Designing a minibinder for an antibiotic biosynthesis monooxygenase

The target, an antibiotic biosynthesis monooxygenase from a Caldilineaceae bacterium: MTHARFVYVHLQPDKIDNAIALFRHTILPATQEQTGFQGARLLVDRTSAQGVIVTLWESEAAMHATEASGYLGEQLAKLGELFSAPPTRAAYELAISV

The starting binder, 84 residues long: MELERIRRAMRRAGIPESVIEAAGRAASDDRLMRRFARGAEARQVLSSLPPSAVRLFDAFITLLREGRSPYSPEELDELFREFR

A model of the two together, with the target as the first chain:
């Protein structure tokens, strides 16, 4: 069952483009090597400097493996200098997708 | 194509030549790109550049890898004017 992790990020207003570029060119290439990875989205609201990192995984086990291995923490650390507050996260089963 | 204009603008924006060359090589080869993406230099550059300079860098790699920029022609022209 496909699972989604949502990571809610709070960016410094002047670092939004840095976060986008860092996600595109350093985080995504590494994430594509993780077993069971199925896709990602980065959503940003430039007015509030809030963002959401969505990653899709082929199973709940694949998603949790990225947490257990320390991989998720490593990737979030790459963005840490750009945050204005600590991120929060939630996980969901992907019940419907179009 | 405007790749030479982007390279010049990146130099004017203060991006080190070694980083521009490494990114250019990495854009042409997935294995080199993964090595570049794991490197501390890429992270340091991308997290420390001012917004307009990071947009140039993002556009450079994306254009080389995907054949199109994540920015409109108008947005690119503004960046070129800023780093003339």
């Amino acid at each position: 069952m496909t699972h989604a992790r949502f990571v809610y990020v709070h960016l410094q207003p002047d670092k939004i483009d840095n976060a986008i570029a860092l996600f595109r060119h350093t985080i995504l290439p590494a994430t594509q090597e993780q077993t069971g990875f199925q896709g990602a989205r980065l959503l940003v609201d430039r007015t509030s400097a809030q963002g959401v990192i969505v990653t899709l995984w082929e199973s709940e086990a694949a998603m949790h493996a990225t947490e257990a291995s320390g991989y998720l923490g490593e990737q979030l650390a790459k963005l840490g200098e750009l945050f204005s507050a600590p991120p929060t996260r939630a996980a969901y089963e992907l019940a419907i997708s179009v | 194509m405007e790749l030479e204009r982007i390279r010049r603008a990146m130099r004017r924006a203060g991006i080190p030549e070694s980083v521009i060359e490494a990114a250019g090589r990495a854009a042409s080869d997935d294995r080199l790109m993964r090595r570049f993406a794991r490197g501390a230099e890429a992270r340091q550059v991308l997290s420390s550049l001012p917004p307009s300079a990071v947009r140039l860098f993002d556009a450079f790699i994306t254009l080389l890898r995907e054949g199109r920029s994540p920015y409109s022609p108008e947005e690119l022209d503004e960046l070129f004017r800023e780093f003339r």

The site on the target comprises loop residues D14 and K15, helical residues from D17 to E33, and a second helical patch of Q75, K78, E81 and L82. The binder meets it mainly with helices 3, 4 and 5.

All structures and effects on binding here are computed, not measured. Each round makes one or more replacements in the working design, the best binder so far, and is judged against it.

1. Binder D58, in helix 5, lies against target A21 and R24, forming a salt bridge with R24 and a hydrogen bond with H25. What does D58->N do to the interaction? It is predicted to loosen it greatly, and the replacement is dropped. No reliable bound arrangement emerges. Asparagine has nearly the same shape but no charge, so losing the salt bridge is the likely cause.

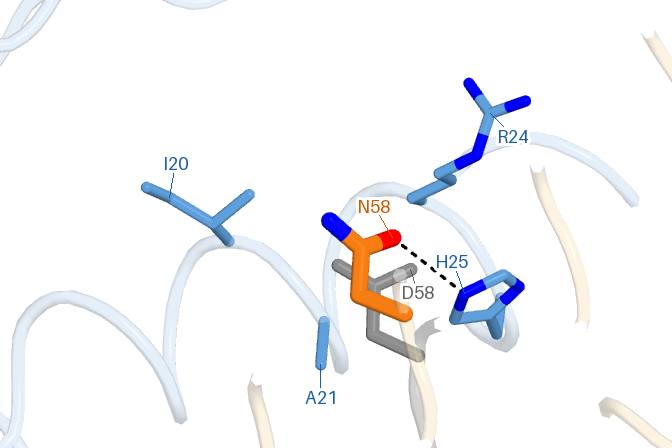
D58->N near target I20, A21, R24 and H25, with the old side chain gray, the new one orange and target residues blue. Dashes in these pictures mark polar contacts in a single prediction; the description keeps to bonds found in a majority of the models.

2. Binder S48, in helix 4, only grazes target K15 and N18. Would S48->N be expected to raise or lower binding? Lower it, most likely, so serine stays. The binder can no longer be placed with confidence, which such marginal contacts do little to explain.

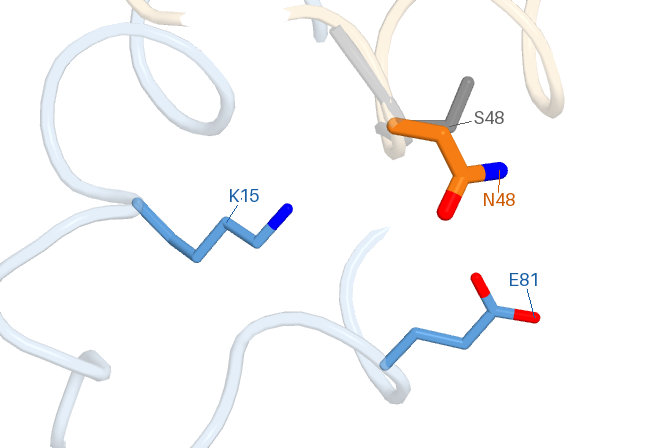
S48->N with target K15 and E81.

3. In binder helix 3, M33 rests on target H25, and A37 on target T26 and P29. With M33->T + A37->L, does the binder become less sticky? Yes, much less by prediction, and neither is kept. The modelled complex becomes uncertain. Threonine may reach too little or leucine may crowd the target, but their effects cannot be separated.

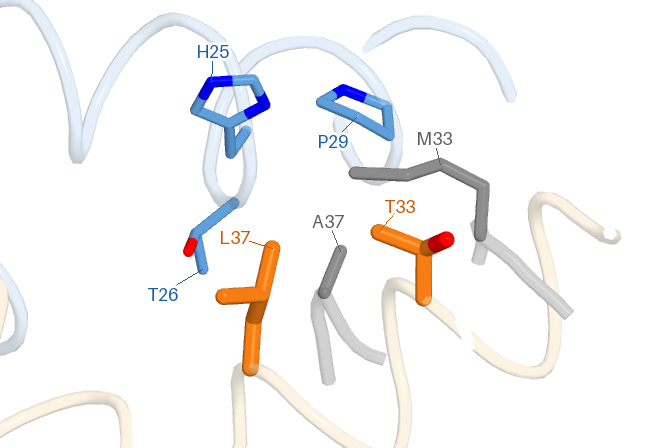
M33->T + A37->L with target H25, T26 and P29.

4. Binder R38, in helix 3, brushes target E33, while R55, in helix 5, lies against target D17 in a salt bridge. Is R38->N + R55->K favourable for binding? Yes, it is predicted to be, and both join the working design. N38 hydrogen-bonds to target K78, and K55 preserves the contacts with D17. The new bond may help, though this round cannot credit either replacement alone.

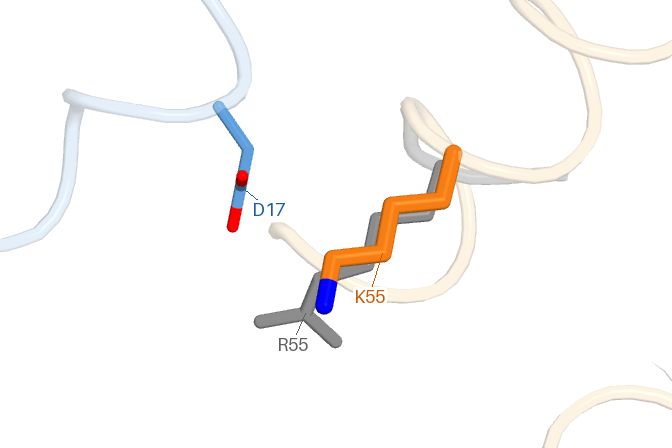
R55->K with target D17.

5. Binder R34, in helix 3, leans on target E33 and forms a salt bridge with it. What does R34->K do to the interaction? Nothing notable; the predicted interaction holds, and R34 is retained. Lysine makes the same contacts, suggesting that either long, positive side chain suits this glutamate.

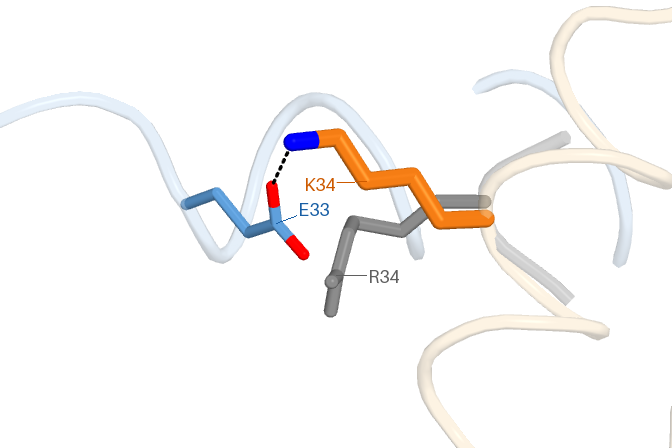
R34->K with target E33.

6. Binder L49, in the loop after helix 4, has a backbone hydrogen bond with target N18. Should L49->I raise or lower binding? Lower it, most likely, so leucine remains. The hydrogen bond survives, leaving the decline unexplained by contacts. Isoleucine branches closer to the backbone and may fit this loop less comfortably.

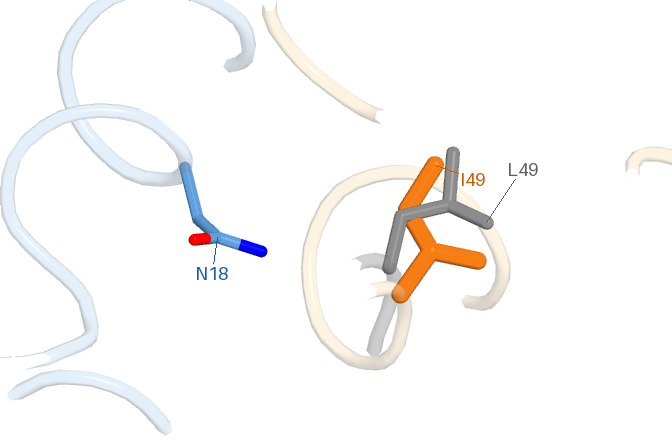
L49->I with target N18.

7. Binder L46, in helix 4, has a backbone hydrogen bond with target N18 and nestles against its A21/L22 patch. Binder I61, in helix 5, touches target H25. Does L46->A + I61->F make the binder less sticky? Yes, far less in the prediction, and the pair is discarded. No dependable docking is found. Alanine could leave a hydrophobic gap, or phenylalanine could be too bulky; this round alone cannot say.

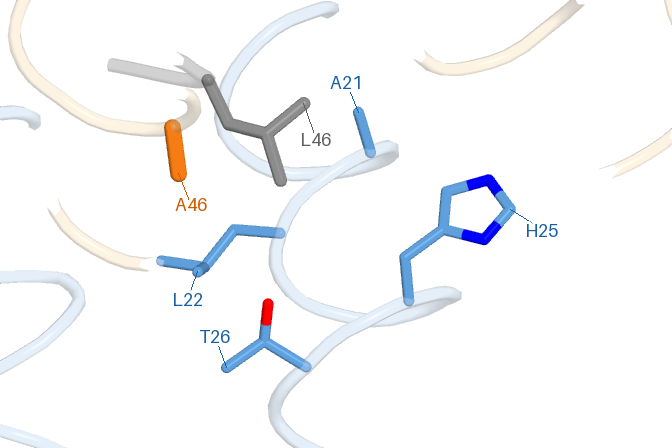
L46->A with target A21, L22, H25 and T26.

8. Binder I61 still sits against target H25. Is I61->F by itself a favourable change? Yes, predicted binding improves, and F61 enters the working design. The ring lies against H25, and binder R65 gains a hydrogen bond to that histidine, while binder M33 loses touch with it. A broad aromatic face probably suits the histidine ring. This points to L46->A as the trouble in round 7.

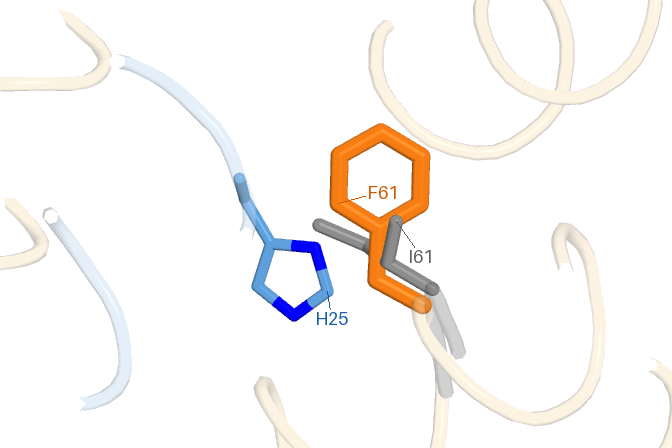
I61->F with target H25.

9. Binder M33, in helix 3, now rests on target P29. What does M33->V do to the interaction? It loosens the modelled interaction sharply, so methionine stays. Valine still touches P29, but hydrogen bonds vanish from binder N38 to target K78, and from binder T62 and R65 to target H25. A short, branched side chain, like the threonine of round 3, may seat the helix differently.

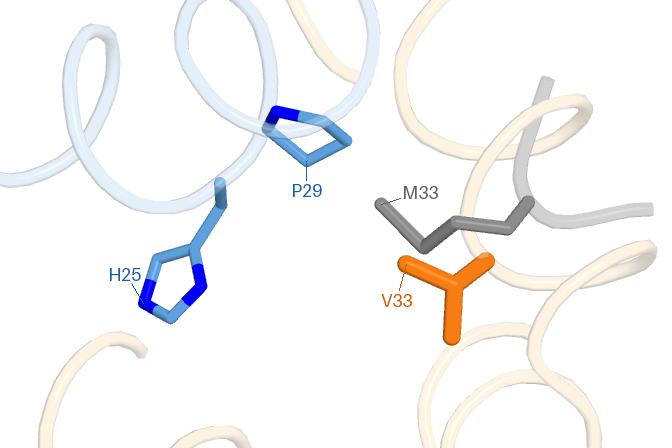
M33->V with target H25 and P29.

10. Binder F61 covers target H25. Would F61->V be expected to raise or lower binding? Lower it, most likely, and F61 is kept. Valine still meets H25, and binder A37 gains contact with target P29. However, binder T62 and R65 lose their hydrogen bonds to H25, and binder P70 leaves target R24. Phenylalanine outperforms both isoleucine and valine, perhaps because its larger surface steadies the neighbouring contacts.

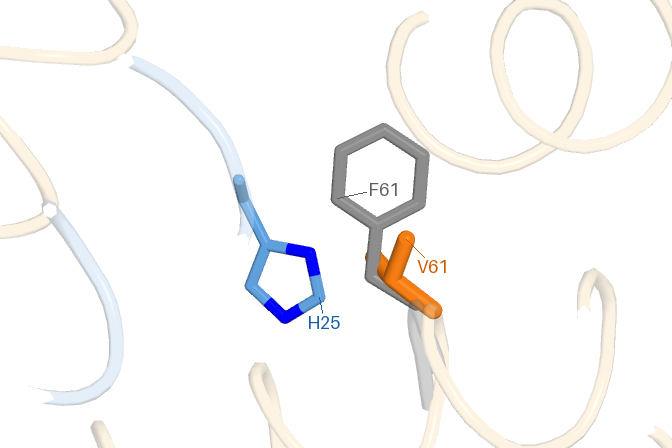
F61->V with target H25.

11. Binder N38, in helix 3, hydrogen-bonds to target K78. With N38->G, is the binder less sticky? Yes, according to the prediction, so N38 remains. Glycine makes no lasting contact with the target, although binder R43 now reaches target L22. The lost hydrogen bond and glycine's tendency to destabilise helices are both plausible causes.

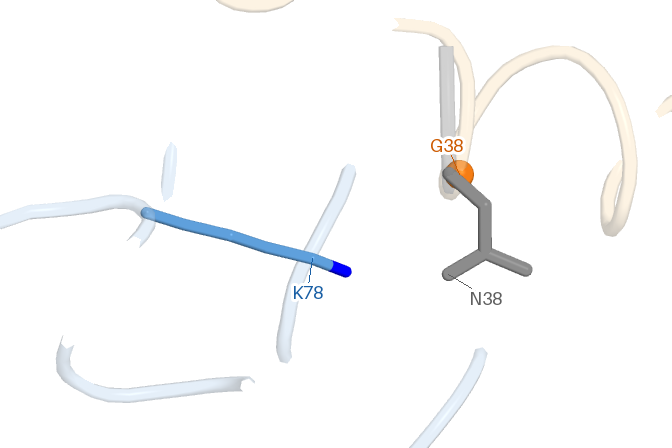
N38->G with target K78.

12. Binder R34 pairs with target E33, while binder L46 rests on target L22 and has its backbone bond with N18. Is R34->F + L46->Y favourable? No, it is predicted to be strongly unfavourable, and both are set aside. The binder's position becomes uncertain. Phenylalanine cannot form the salt bridge and tyrosine may overfill leucine's space; either or both could be responsible.

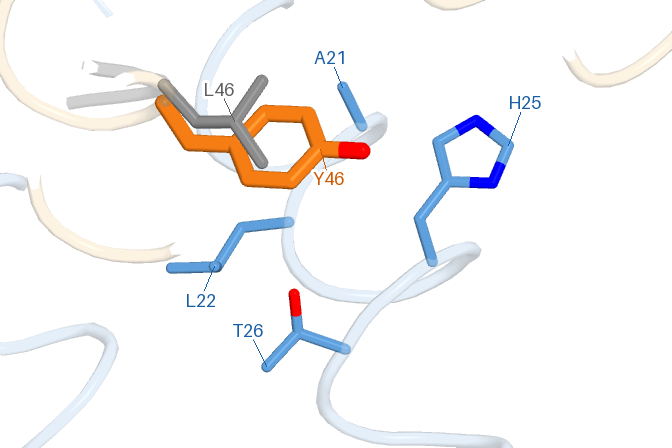
L46->Y with target A21, L22, H25 and T26.

13. Binder R43, in helix 4, lies alongside target K78. What does R43->E do to the interaction? It is computed to loosen it greatly and is not adopted. Glutamate still touches K78, but no salt bridge appears despite their opposite charges, and binder N38 loses its hydrogen bond to that lysine. The carboxylate may be poorly accommodated so near the target's nonpolar L22.

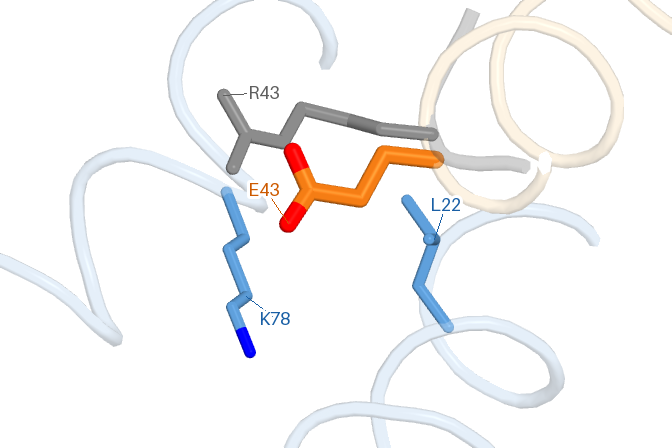
R43->E with target L22 and K78.

14. Binder R43 remains beside target K78. Should R43->I raise or lower binding? Raise it, most likely, and I43 joins the working design. Isoleucine contacts target L22 as well as K78. Since it beats both arginine and glutamate, this spot probably prefers a nonpolar group that can nestle between the leucine and the lysine's hydrocarbon stem.

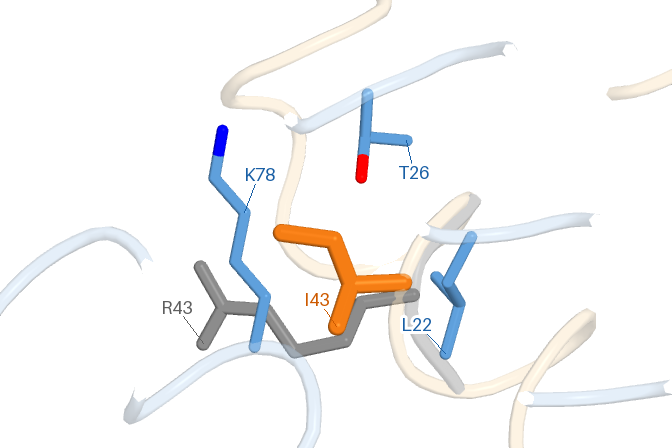
R43->I with target L22, T26 and K78.

15. Binder R65, in helix 5, hydrogen-bonds to target H25 and the backbone of target R24. Does R65->E leave the binder less sticky? Yes, predicted binding falls steeply, so arginine stays. Glutamate finds no stable partner on the target. It is shorter and cannot donate hydrogen bonds as arginine does, which probably accounts for the loss.

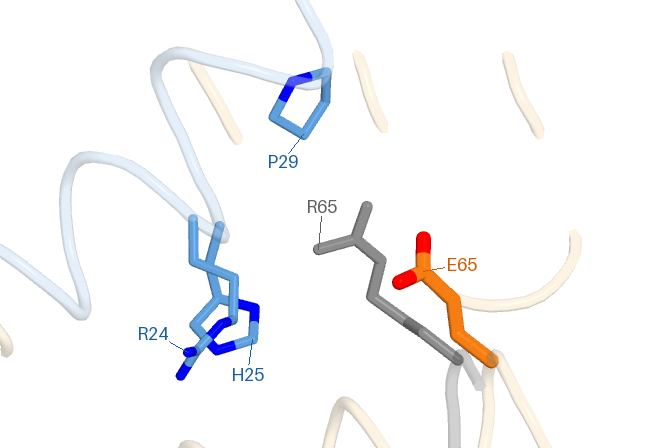
R65->E with target R24, H25 and P29.

16. Binder Q44, in helix 4, has no persistent contact with the target. Is Q44->S favourable? It is predicted to be neutral, and Q44 is left in place. Serine does not engage the target either, so the position probably contributes little to the interface.

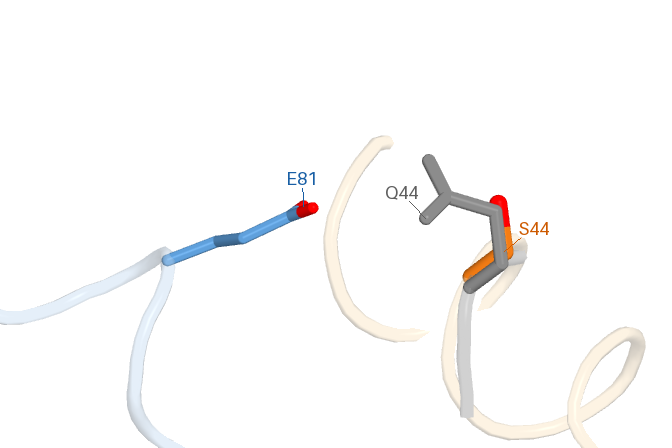
Q44->S with target E81.

The best design overall comes from round 14 and carries R38->N + R43->I + R55->K + I61->F. Its interface is modelled confidently, and its predicted binding is far better than that of the starting binder.

Its sequence: MELERIRRAMRRAGIPESVIEAAGRAASDDRLMRRFANGAEAIQVLSSLPPSAVKLFDAFFTLLREGRSPYSPEELDELFREFR

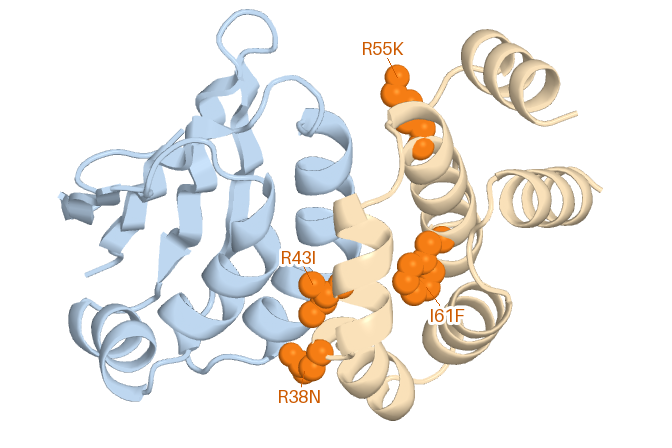
The final complex, with the target pale blue, the binder pale orange and side chains that differ from the start as orange spheres.

What does this target want from a binder? Around target R24 and H25, the predictions favor a negative D58, an aromatic F61 and a long hydrogen-bond donor in R65, with flexible M33 spanning H25 and P29. Against target L22 they favor the aliphatic binder residues I43 and L46, with N38 accepting a hydrogen bond from target K78. Target D17 and E33 pair with positive side chains at binder positions 55 and 34, where lysine and arginine both appear serviceable. Binder V54 rests on target D17 and N18, and backbone hydrogen bonds tie binder L46, S47 and L49 to target K15 and N18.

The predictions argue against neutralising binder position 58, placing glutamate at 43 or 65, or shrinking 33, 38, 61 and probably 46. Even the modest replacements S48->N and L49->I are disfavored. Opposite charge alone is a poor guide: beside target K78, the predictions favor nonpolar packing at binder position 43.